The target is a Rieske domain-containing protein from Bacillales, and the sequence used here may be just one domain of it. The binder is a nanobody, numbered sequentially along its chain rather than by an antibody scheme.

Target sequence: MQEVVCQKDDLQPGEMMESTFGRHSIVVCRSSNGEYYAFMNRCIHQGAPLSKGKLCGAPEPTDNVGEYNFVKEGDILRCPWHGREFDITNKGCMLANEKLKLKDFKVMVEEDNVIVYK

Starting nanobody: QVQLQESGGGLVMTGGSLRLSCAVSGRTRGLNPAAWFRQAPGKEREFVSGMEWVKGRTYSADSVKDRFTISRDKTKNTVYLQMNSLKPEDTAVYYCAATRSVVFPDDWVEGSFEYWGQGTQVTVSS

Predicted complex (target, then binder):
């Protein structure tokens, strides 16, 4: 099963949008390096709609008190209800616990179409 | 944000035609479905016709599905409603609506849409 879920230019790097795959609501993300990813549009915690969240970076502490570097900007999907964070470039694994992950889908780009496979 | 501006309303005789336009501007990337609603005096706002932005599937209320056609021009970010065989019952203010959320077939209702235009009056006389 395969389905066109958006066009390439529907998203800039660091953006995401809701779409459908069959009967499912999905979130389509474009990472900082321009690659496309798709996940079921529900957070593992209470099922929040991930498309209402944000693509952001991951904080990385420094040696200075109160100072943080942000890495992977645009590559971390933050859930809107409770702030759980998932790495879209790593199969949707949760930053705090990599045993937990979003349901991901295979994504291919053909011509101008972004296509999701079962 | 997203702004919607309707145009094309007016007075028309029974059996006539009108074409409504909805210009969509602002942060338009990631918008998904767009729809037309209408509200006659003393009635609730009701769904008329809607279109999925990506897949192009359309939905229409039974009362209009043989007479009204929704379409779009993606390059102009414009949604259209072609209204044919107009009846006095079609007299209403017509509103364009859009959202970033998916709308499933049973949810084409006012509450599913985030962005609304100001409306354009359509009056169908006998």
């Amino acid at each position: 099963m395969q389905e066109v879920v958006c066009q390439k230019d529907d998203l800039q790097p660091g953006e995401m949008m809701e779409s459908t795959f069959g009967r499912h609501s999905i979130v389509v993300c474009r990472s900082s390096n321009g690659e496309y990813y798709a996940f079921m549009n529900r957070c593992i915690h209470q099922g929040a709609p991930l498309s209402k969240g944000k693509l952001c970076g991951a904080p990385e502490p420094t040696d200075n008190v109160g100072e943080y570097n942000f890495v992977k900007e645009g590559d971390i999907l933050r859930c809107p209800w409770h702030g759980r964070e998932f790495d879209i470039t790593n199969k949707g694994c949760m930053l705090a616990n990599e045993k937990l992950k979003l349901k991901d889908f295979k994504v291919m780009v053909e011509e101008d179409n972004v296509i999701v496979y079962k | 944000q997203v702004q919607l501006q309707e145009s094309g309303g007016g007075l028309v005789m029974t059996g006539g035609s009108l074409r409504l336009s909805c210009a969509v501007s602002g942060r338009t990337r990631g918008l998904n479905p767009a729809a037309w609603f209408r509200q006659a005096p003393g009635k609730e706002r009701e769904f008329v016709s809607g279109m999925e932005w990506v897949k192009g599937r359309t939905y229409s209320a039974d009362s209009v599905k043989d007479r009204f056609t929704i379409s779009r021009d993606k390059t102009k970010n414009t949604v259209y409603l072609q209204m044919n065989s107009l009846k006095p019952e079609d007299t209403a203010v017509y509103y364009c609506a859009a959202t970033r959320s998916v709308v499933f077939p049973d949810d084409w209702v006012e509450g599913s849409f985030e962005y609304w235009g100001q409306g354009t009056q359509v009056t169908v006389s006998s």

The site lies mostly near the target's N-terminus. It takes in strand residues E3 to Q7, E15, M17 to T20, H24 and S25, helical residues D9, D10 and K52, and loop residues L11, Q12 and R23. All structures and binding effects described here are computational predictions, with no experimental measurements behind them.

Each trial makes one or more replacements in the best nanobody so far, called the reference, and is compared with it. The first reference is the starting design, which the modelling cannot place on the target with confidence.

Trial 1 makes G30A+V102L, and predicted binding is reduced. Both replacements add a little hydrophobic bulk, in CDR1 and CDR3 respectively. Neither the starting design nor the variant has a dependable position on the target, so there are no contacts to explain the drop. The starting design remains the reference.

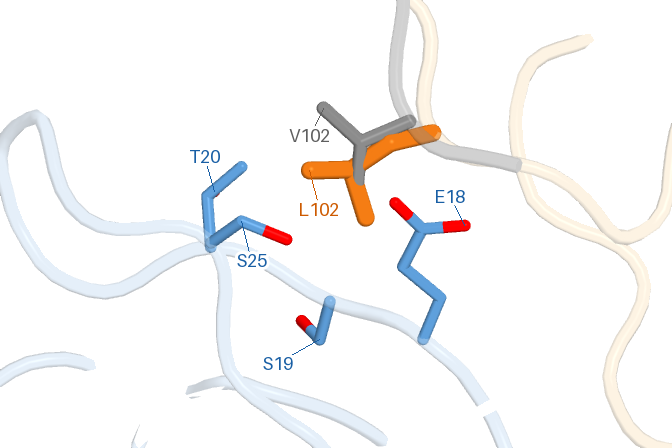
V102L beside target E18, S19, T20 and S25, with the old side chain in gray, the new one in orange and target residues in blue. The close-ups each come from a single predicted structure, whose polar contacts are dashed; only those that persist from model to model count as bonds in the text.

Trial 2 tries F104W in CDR3, and predicted binding is improved. The nanobody now settles into a definite pose, with W104 lying against target T20, R23, H24 and S25. Tryptophan has a broader ring system than phenylalanine, which plausibly lets it cover this shallow-chained and polar mix of residues more fully. F104W is carried forward in the new reference.

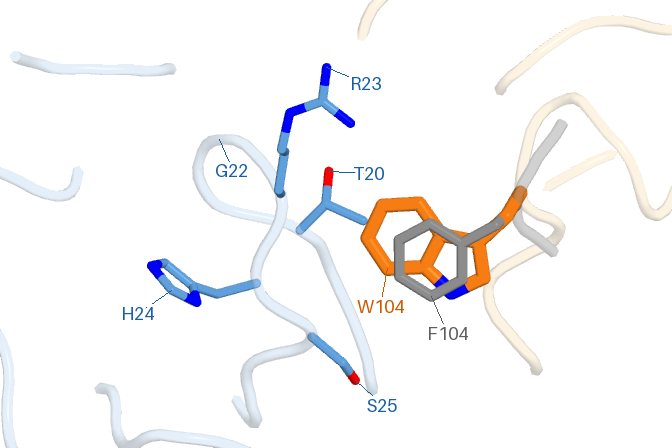
F104W with target T20, G22, R23, H24 and S25.

With D107E in trial 3, predicted binding is essentially unchanged. The replacement keeps the negative charge and lengthens the side chain by one carbon. Neither version of this CDR3 residue touches the target consistently, and the reference keeps D107.

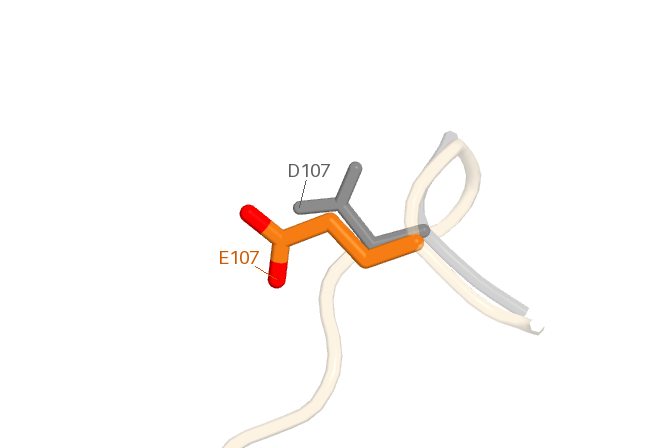
D107E, with no target residue near enough to draw.

Trial 4, S101D+W104D, gives a far poorer predicted binder. In the reference, S101 hydrogen-bonds to target K52 while W104 covers T20 and R23 to S25; the variant has no reliable pose. Aspartate might seem a good partner for lysine or arginine, but it cannot supply tryptophan's broad surface, and it adds negative charge near an acidic site. Either replacement could contribute.

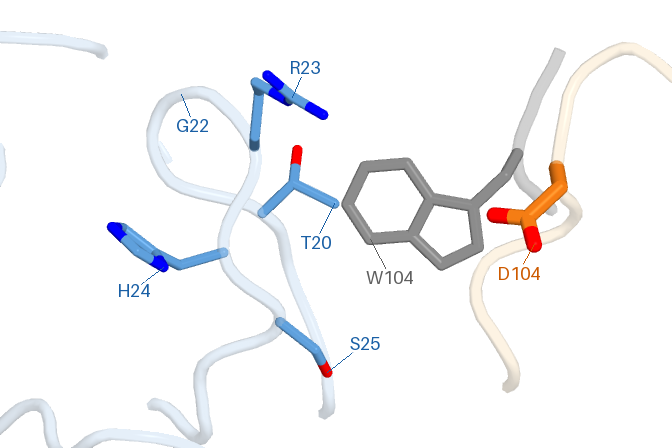
W104D with target T20, G22, R23, H24 and S25.

In trial 5, S112N is predicted to weaken binding. This CDR3 position has no lasting contact with the target as serine or asparagine, yet the interface rearranges. The nanobody's K55 loses its salt bridge to target E3, and S101 its hydrogen bond to target K52. Instead, R57 pairs with E3 and R29 bonds to the backbone of target D10. The effect appears indirect, perhaps through the shape of the loop.

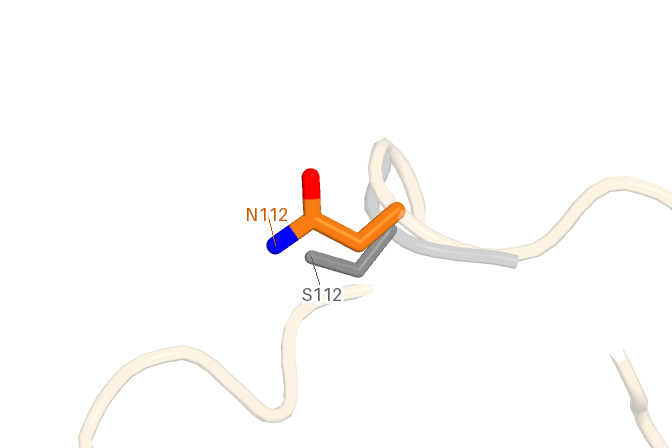
S112N, with the old binder laid onto the new pose and no target residue within drawing range.

Trial 6 combines R29Y+S101R, and predicted binding is much weaker. R29, in CDR1, had rested against target Q12 and formed a salt bridge with E15, which tyrosine cannot do. Arginine at 101 puts a long, positive side chain where serine had bonded to the target's positive K52. Both are plausible reasons why the variant can no longer be placed confidently.

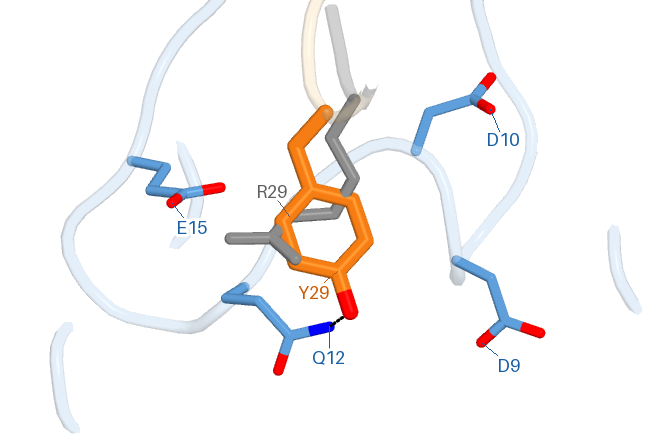
R29Y with target D9, D10, Q12 and E15.

R29S+N32H, in trial 7, leaves predicted binding about the same. S29 gives up arginine's contact with target Q12 and replaces the salt bridge to E15 with a hydrogen bond. N32 only grazed target E18 and S19, whereas H32 hydrogen-bonds to the E18 backbone. The salt bridge is apparently dispensable in this pairing, though a loss and a gain could be cancelling. Neither replacement is kept.

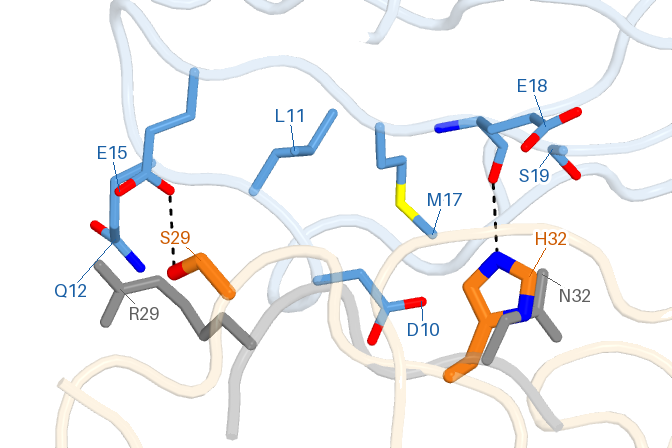
R29S+N32H among target D10, Q12, E15, E18 and S19.

In trial 8, R29H+K55L+W104T, the modelled interface deteriorates sharply, leaving no trustworthy pose. All the CDRs are affected. Histidine is shorter than R29 and usually neutral, so it is a poor substitute in the salt bridge to target E15. Leucine can reproduce neither K55's salt bridge to target E3 nor its hydrogen bonds to T20 and its backbone. Threonine offers little of W104's surface. These losses cannot be weighed separately.

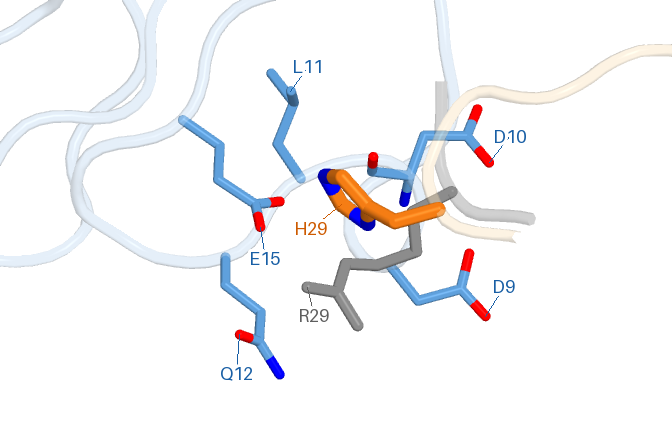
R29H near target D10, Q12 and E15, with the variant laid onto the earlier design's pose.

Trial 9 makes D106G, and predicted binding is effectively unchanged. This CDR3 residue has no regular partner on the target before or after, so removing its side chain and charge costs no direct contact. The reference stays as it is.

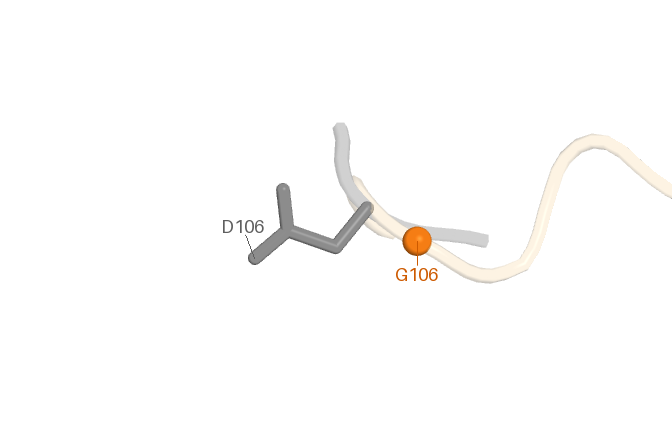
D106G, with no target residue close enough to show.

R29L+N32D+S101A is predicted to weaken binding greatly in trial 10, and the pose becomes uncertain. Leucine has no polar group for target E15, and alanine lacks the hydroxyl that S101 offered to target K52. Aspartate at 32 also brings a negative charge to a position that had brushed target E18 and S19. Lost polar contacts and repulsion from E18 may both play a part.

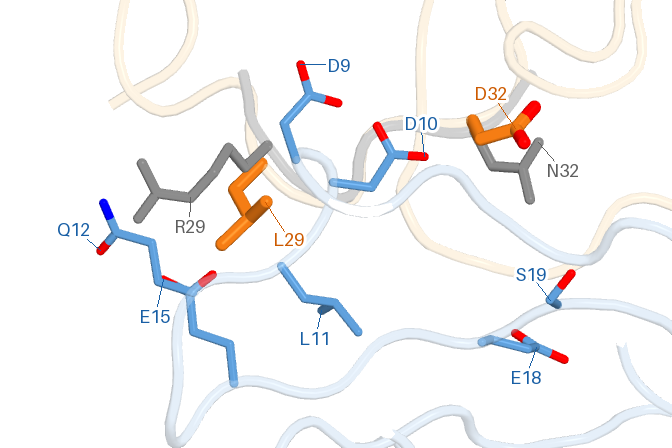
R29L+N32D near target Q12, E15, E18 and S19, with the variant laid onto the earlier design's pose.

Trial 11 tests R57G in CDR2, and predicted binding is weaker. R57 has no persistent contact with the target in the reference, yet the glycine variant lacks a convincing pose. The contacts do not explain this. Arginine may help through general attraction to the acidic surface, or glycine may loosen the loop.

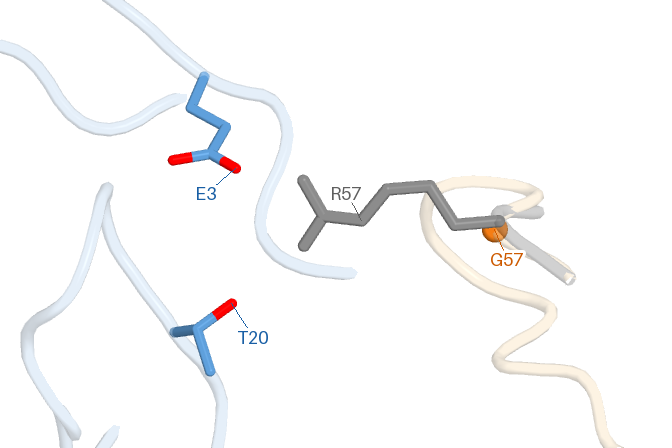
R57G with target E3 and T20.

For R29T in trial 12, predicted binding is about level with the reference. Threonine drops the contact with target Q12 and hydrogen-bonds to E15, just as serine did. With no other replacement involved, this suggests that a small hydroxyl side chain can stand in for the salt bridge. It brings no gain, so R29 stays.

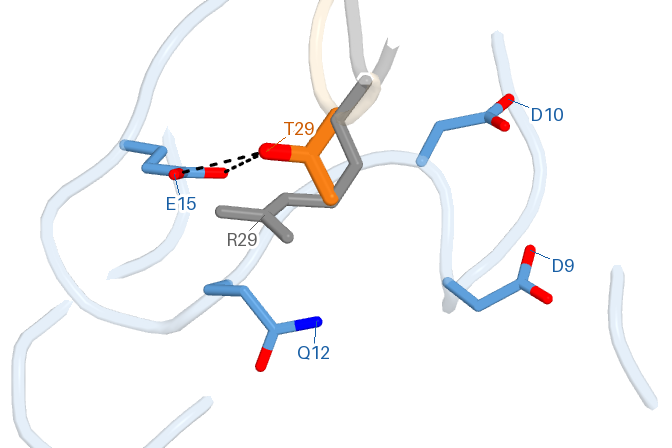
R29T with target D9, D10, Q12 and E15.

Trial 13 pairs G30K+V102N, and the result is a much poorer predicted binder with no settled pose. G30 had lightly touched target D10 and M17, where a long lysine may not fit despite its favorable charge. V102 had nestled against target E18, S19 and T20, with its backbone hydrogen-bonded to E18. Asparagine retains the backbone atoms but gives up valine's branched, nonpolar shape. Which change matters more is unresolved.

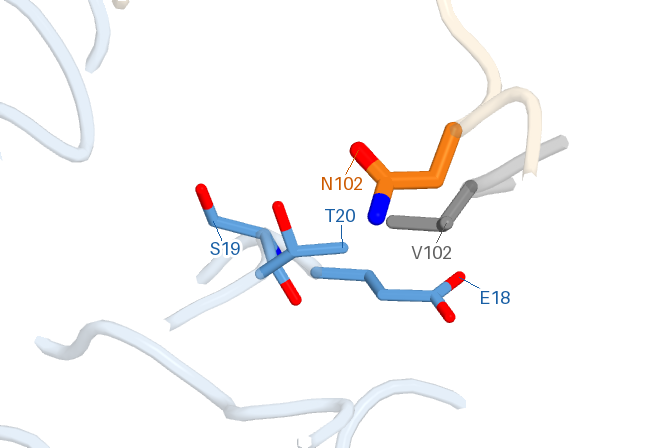
V102N with target E18, S19 and T20.

With R29N in trial 14, predicted binding is reduced. Asparagine hydrogen-bonds to the backbone of target D10, and arginine's contacts with Q12 and E15 disappear. Serine and threonine also gave up Q12, but they held on to E15 and the designs fared as well as the reference. Reaching E15 therefore seems to matter more than simply being polar.

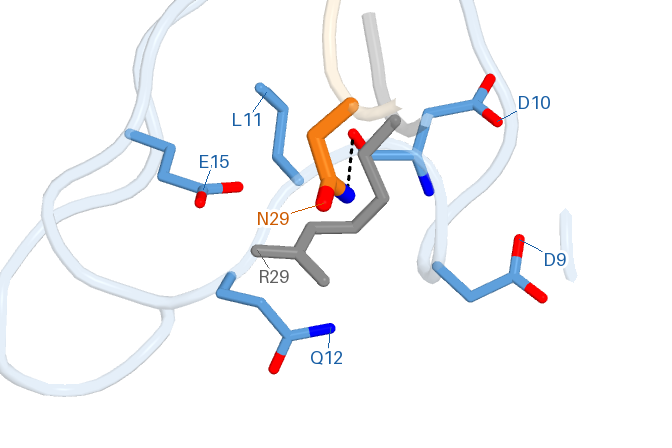
R29N with target D9, D10, L11, Q12 and E15.

Trial 15 introduces L31V+W104S, and the modelled interface deteriorates badly, with no dependable pose remaining. L31 had no consistent target contact, although it may support CDR1. The likelier cause is the loss of W104's ring from target T20 and R23 to S25, since serine is far too small to cover them. The pairing leaves that an inference.

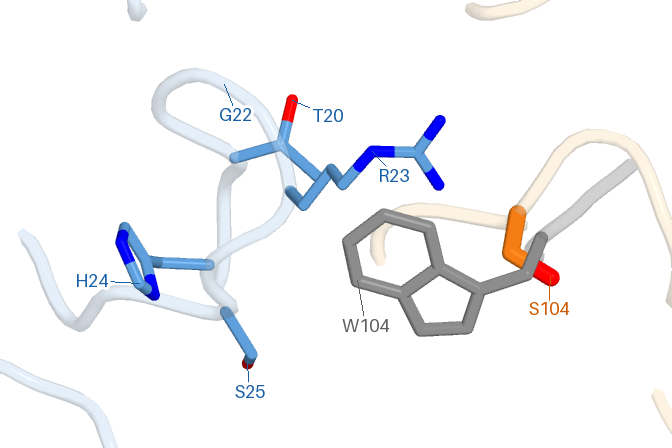
W104S near target T20, R23, H24 and S25, with the variant laid onto the earlier design's pose.

In trial 16, P33A+V54L+D106G makes predicted binding much stronger. Leucine at 54, in CDR2, sits against target V5 and C6 as valine did, a suitable nonpolar match. Positions 33 and 106 stay clear of lasting target contact. Elsewhere, the nanobody's R27 gains a salt bridge to target E15, while K55 loses its hydrogen bonds to target T20.

These shifts do not clearly account for so large a gain. Removing proline may let CDR1 adjust, and D106G alone made no difference earlier, but no single replacement can be credited. All three go into the new reference.

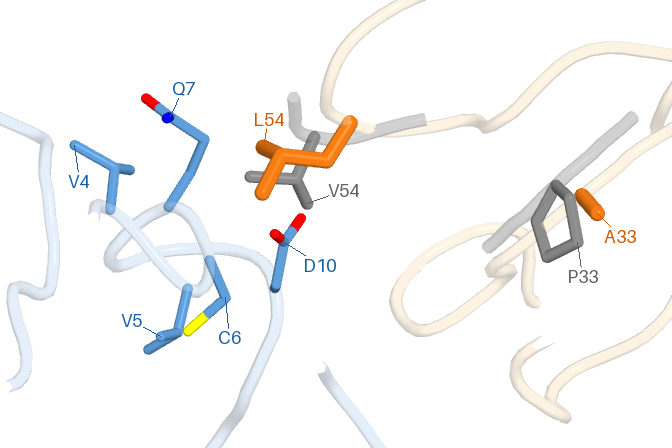
V54L+P33A with target V4, V5, C6, Q7 and D10.

Trial 17 makes L54K+R100H+W104E, and predicted binding is greatly reduced. Lysine puts a charge where L54 met the nonpolar target residues V5 and C6. Histidine replaces R100, which had only a glancing contact with target E18, and glutamate removes the ring that covered target T20 and R23 to S25. The variant cannot be placed with confidence, perhaps because both packing patches are disturbed together.

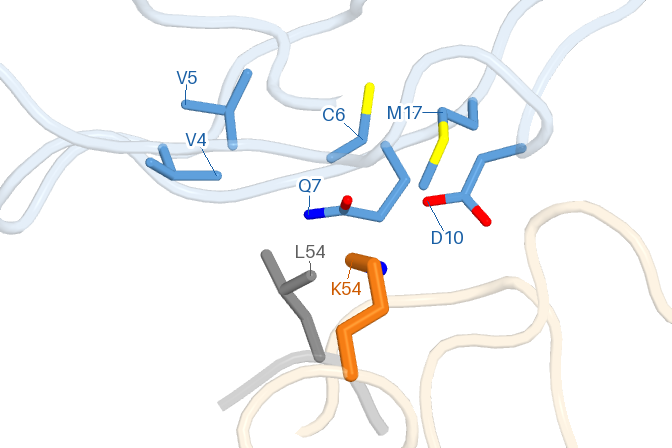
L54K with target V4, V5, C6, Q7, D10 and M17.

Trial 18 makes W53F+L54V, and the nanobody is a better predicted binder. Position 53 has no steady hold on the target with either ring, and the restored V54 still lies against target V5 and C6. K55 regains hydrogen bonding to target T20, and framework residue K74 forms salt bridges with target D9 and D10, while R27 lets go of E15. A smaller ring at 53 may let CDR2 seat differently, though its effect is not separated from that of L54V. Both replacements are kept.

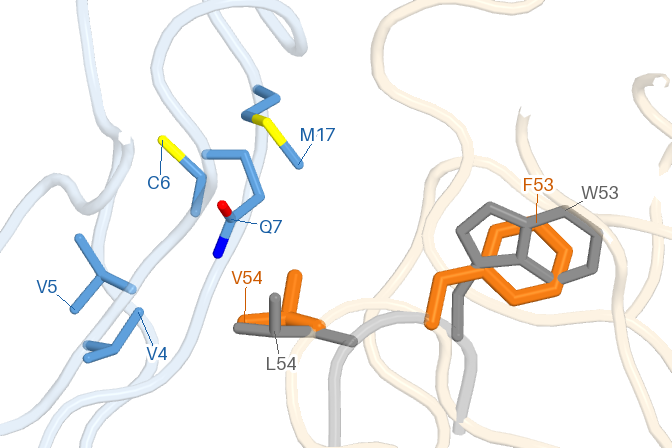
L54V+W53F with target V4, V5, C6, Q7 and M17.

This last reference is the best design overall. It differs from the start by P33A+W53F+F104W+D106G, has a confidently modelled interface, and is predicted to bind far better.

Final nanobody: QVQLQESGGGLVMTGGSLRLSCAVSGRTRGLNAAAWFRQAPGKEREFVSGMEFVKGRTYSADSVKDRFTISRDKTKNTVYLQMNSLKPEDTAVYYCAATRSVVWPGDWVEGSFEYWGQGTQVTVSS

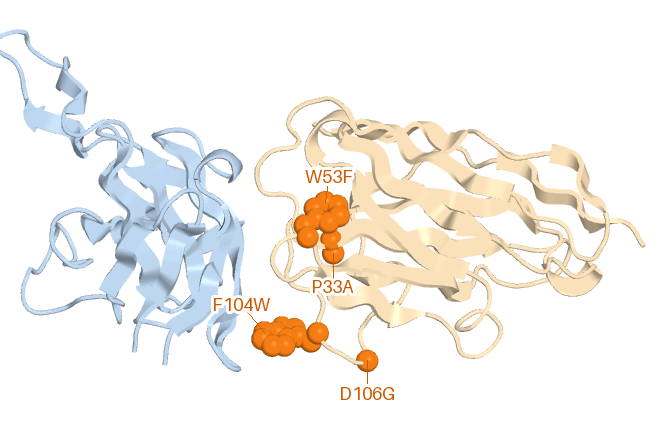
The final complex, with the target in pale blue, the binder in pale orange and side chains that differ from the start as orange spheres.

For this target, the predictions favor a binder that combines close packing with polar contacts to an acidic surface. The clearest preference is a large aromatic residue at nanobody position 104, with tryptophan covering target T20, R23, H24 and S25. V102 lies against target E18 to T20 and bonds to E18 through its backbone. At 54, valine or leucine suits target V5 and C6.

Around these, the nanobody's K55 pairs with target E3 and bonds to T20, and K74 pairs with target D9 and D10. Position 29 does best with a side chain that reaches target E15, whether arginine or a small hydroxyl residue. G30 and N32 bond to the target backbone at D10 and E18 respectively, and S101 offers its hydroxyl to target K52. Away from direct contact, the best design has A33, F53 and G106, though these helped only in combinations.

The predictions argue against R29N, R57G and S112N, each unfavorable alone even though the last two alter no direct contact. They also discourage small or acidic residues at 104, a charge at 54, and replacing G30, K55, S101 or V102, with the caution that this evidence comes from trials with several replacements at once.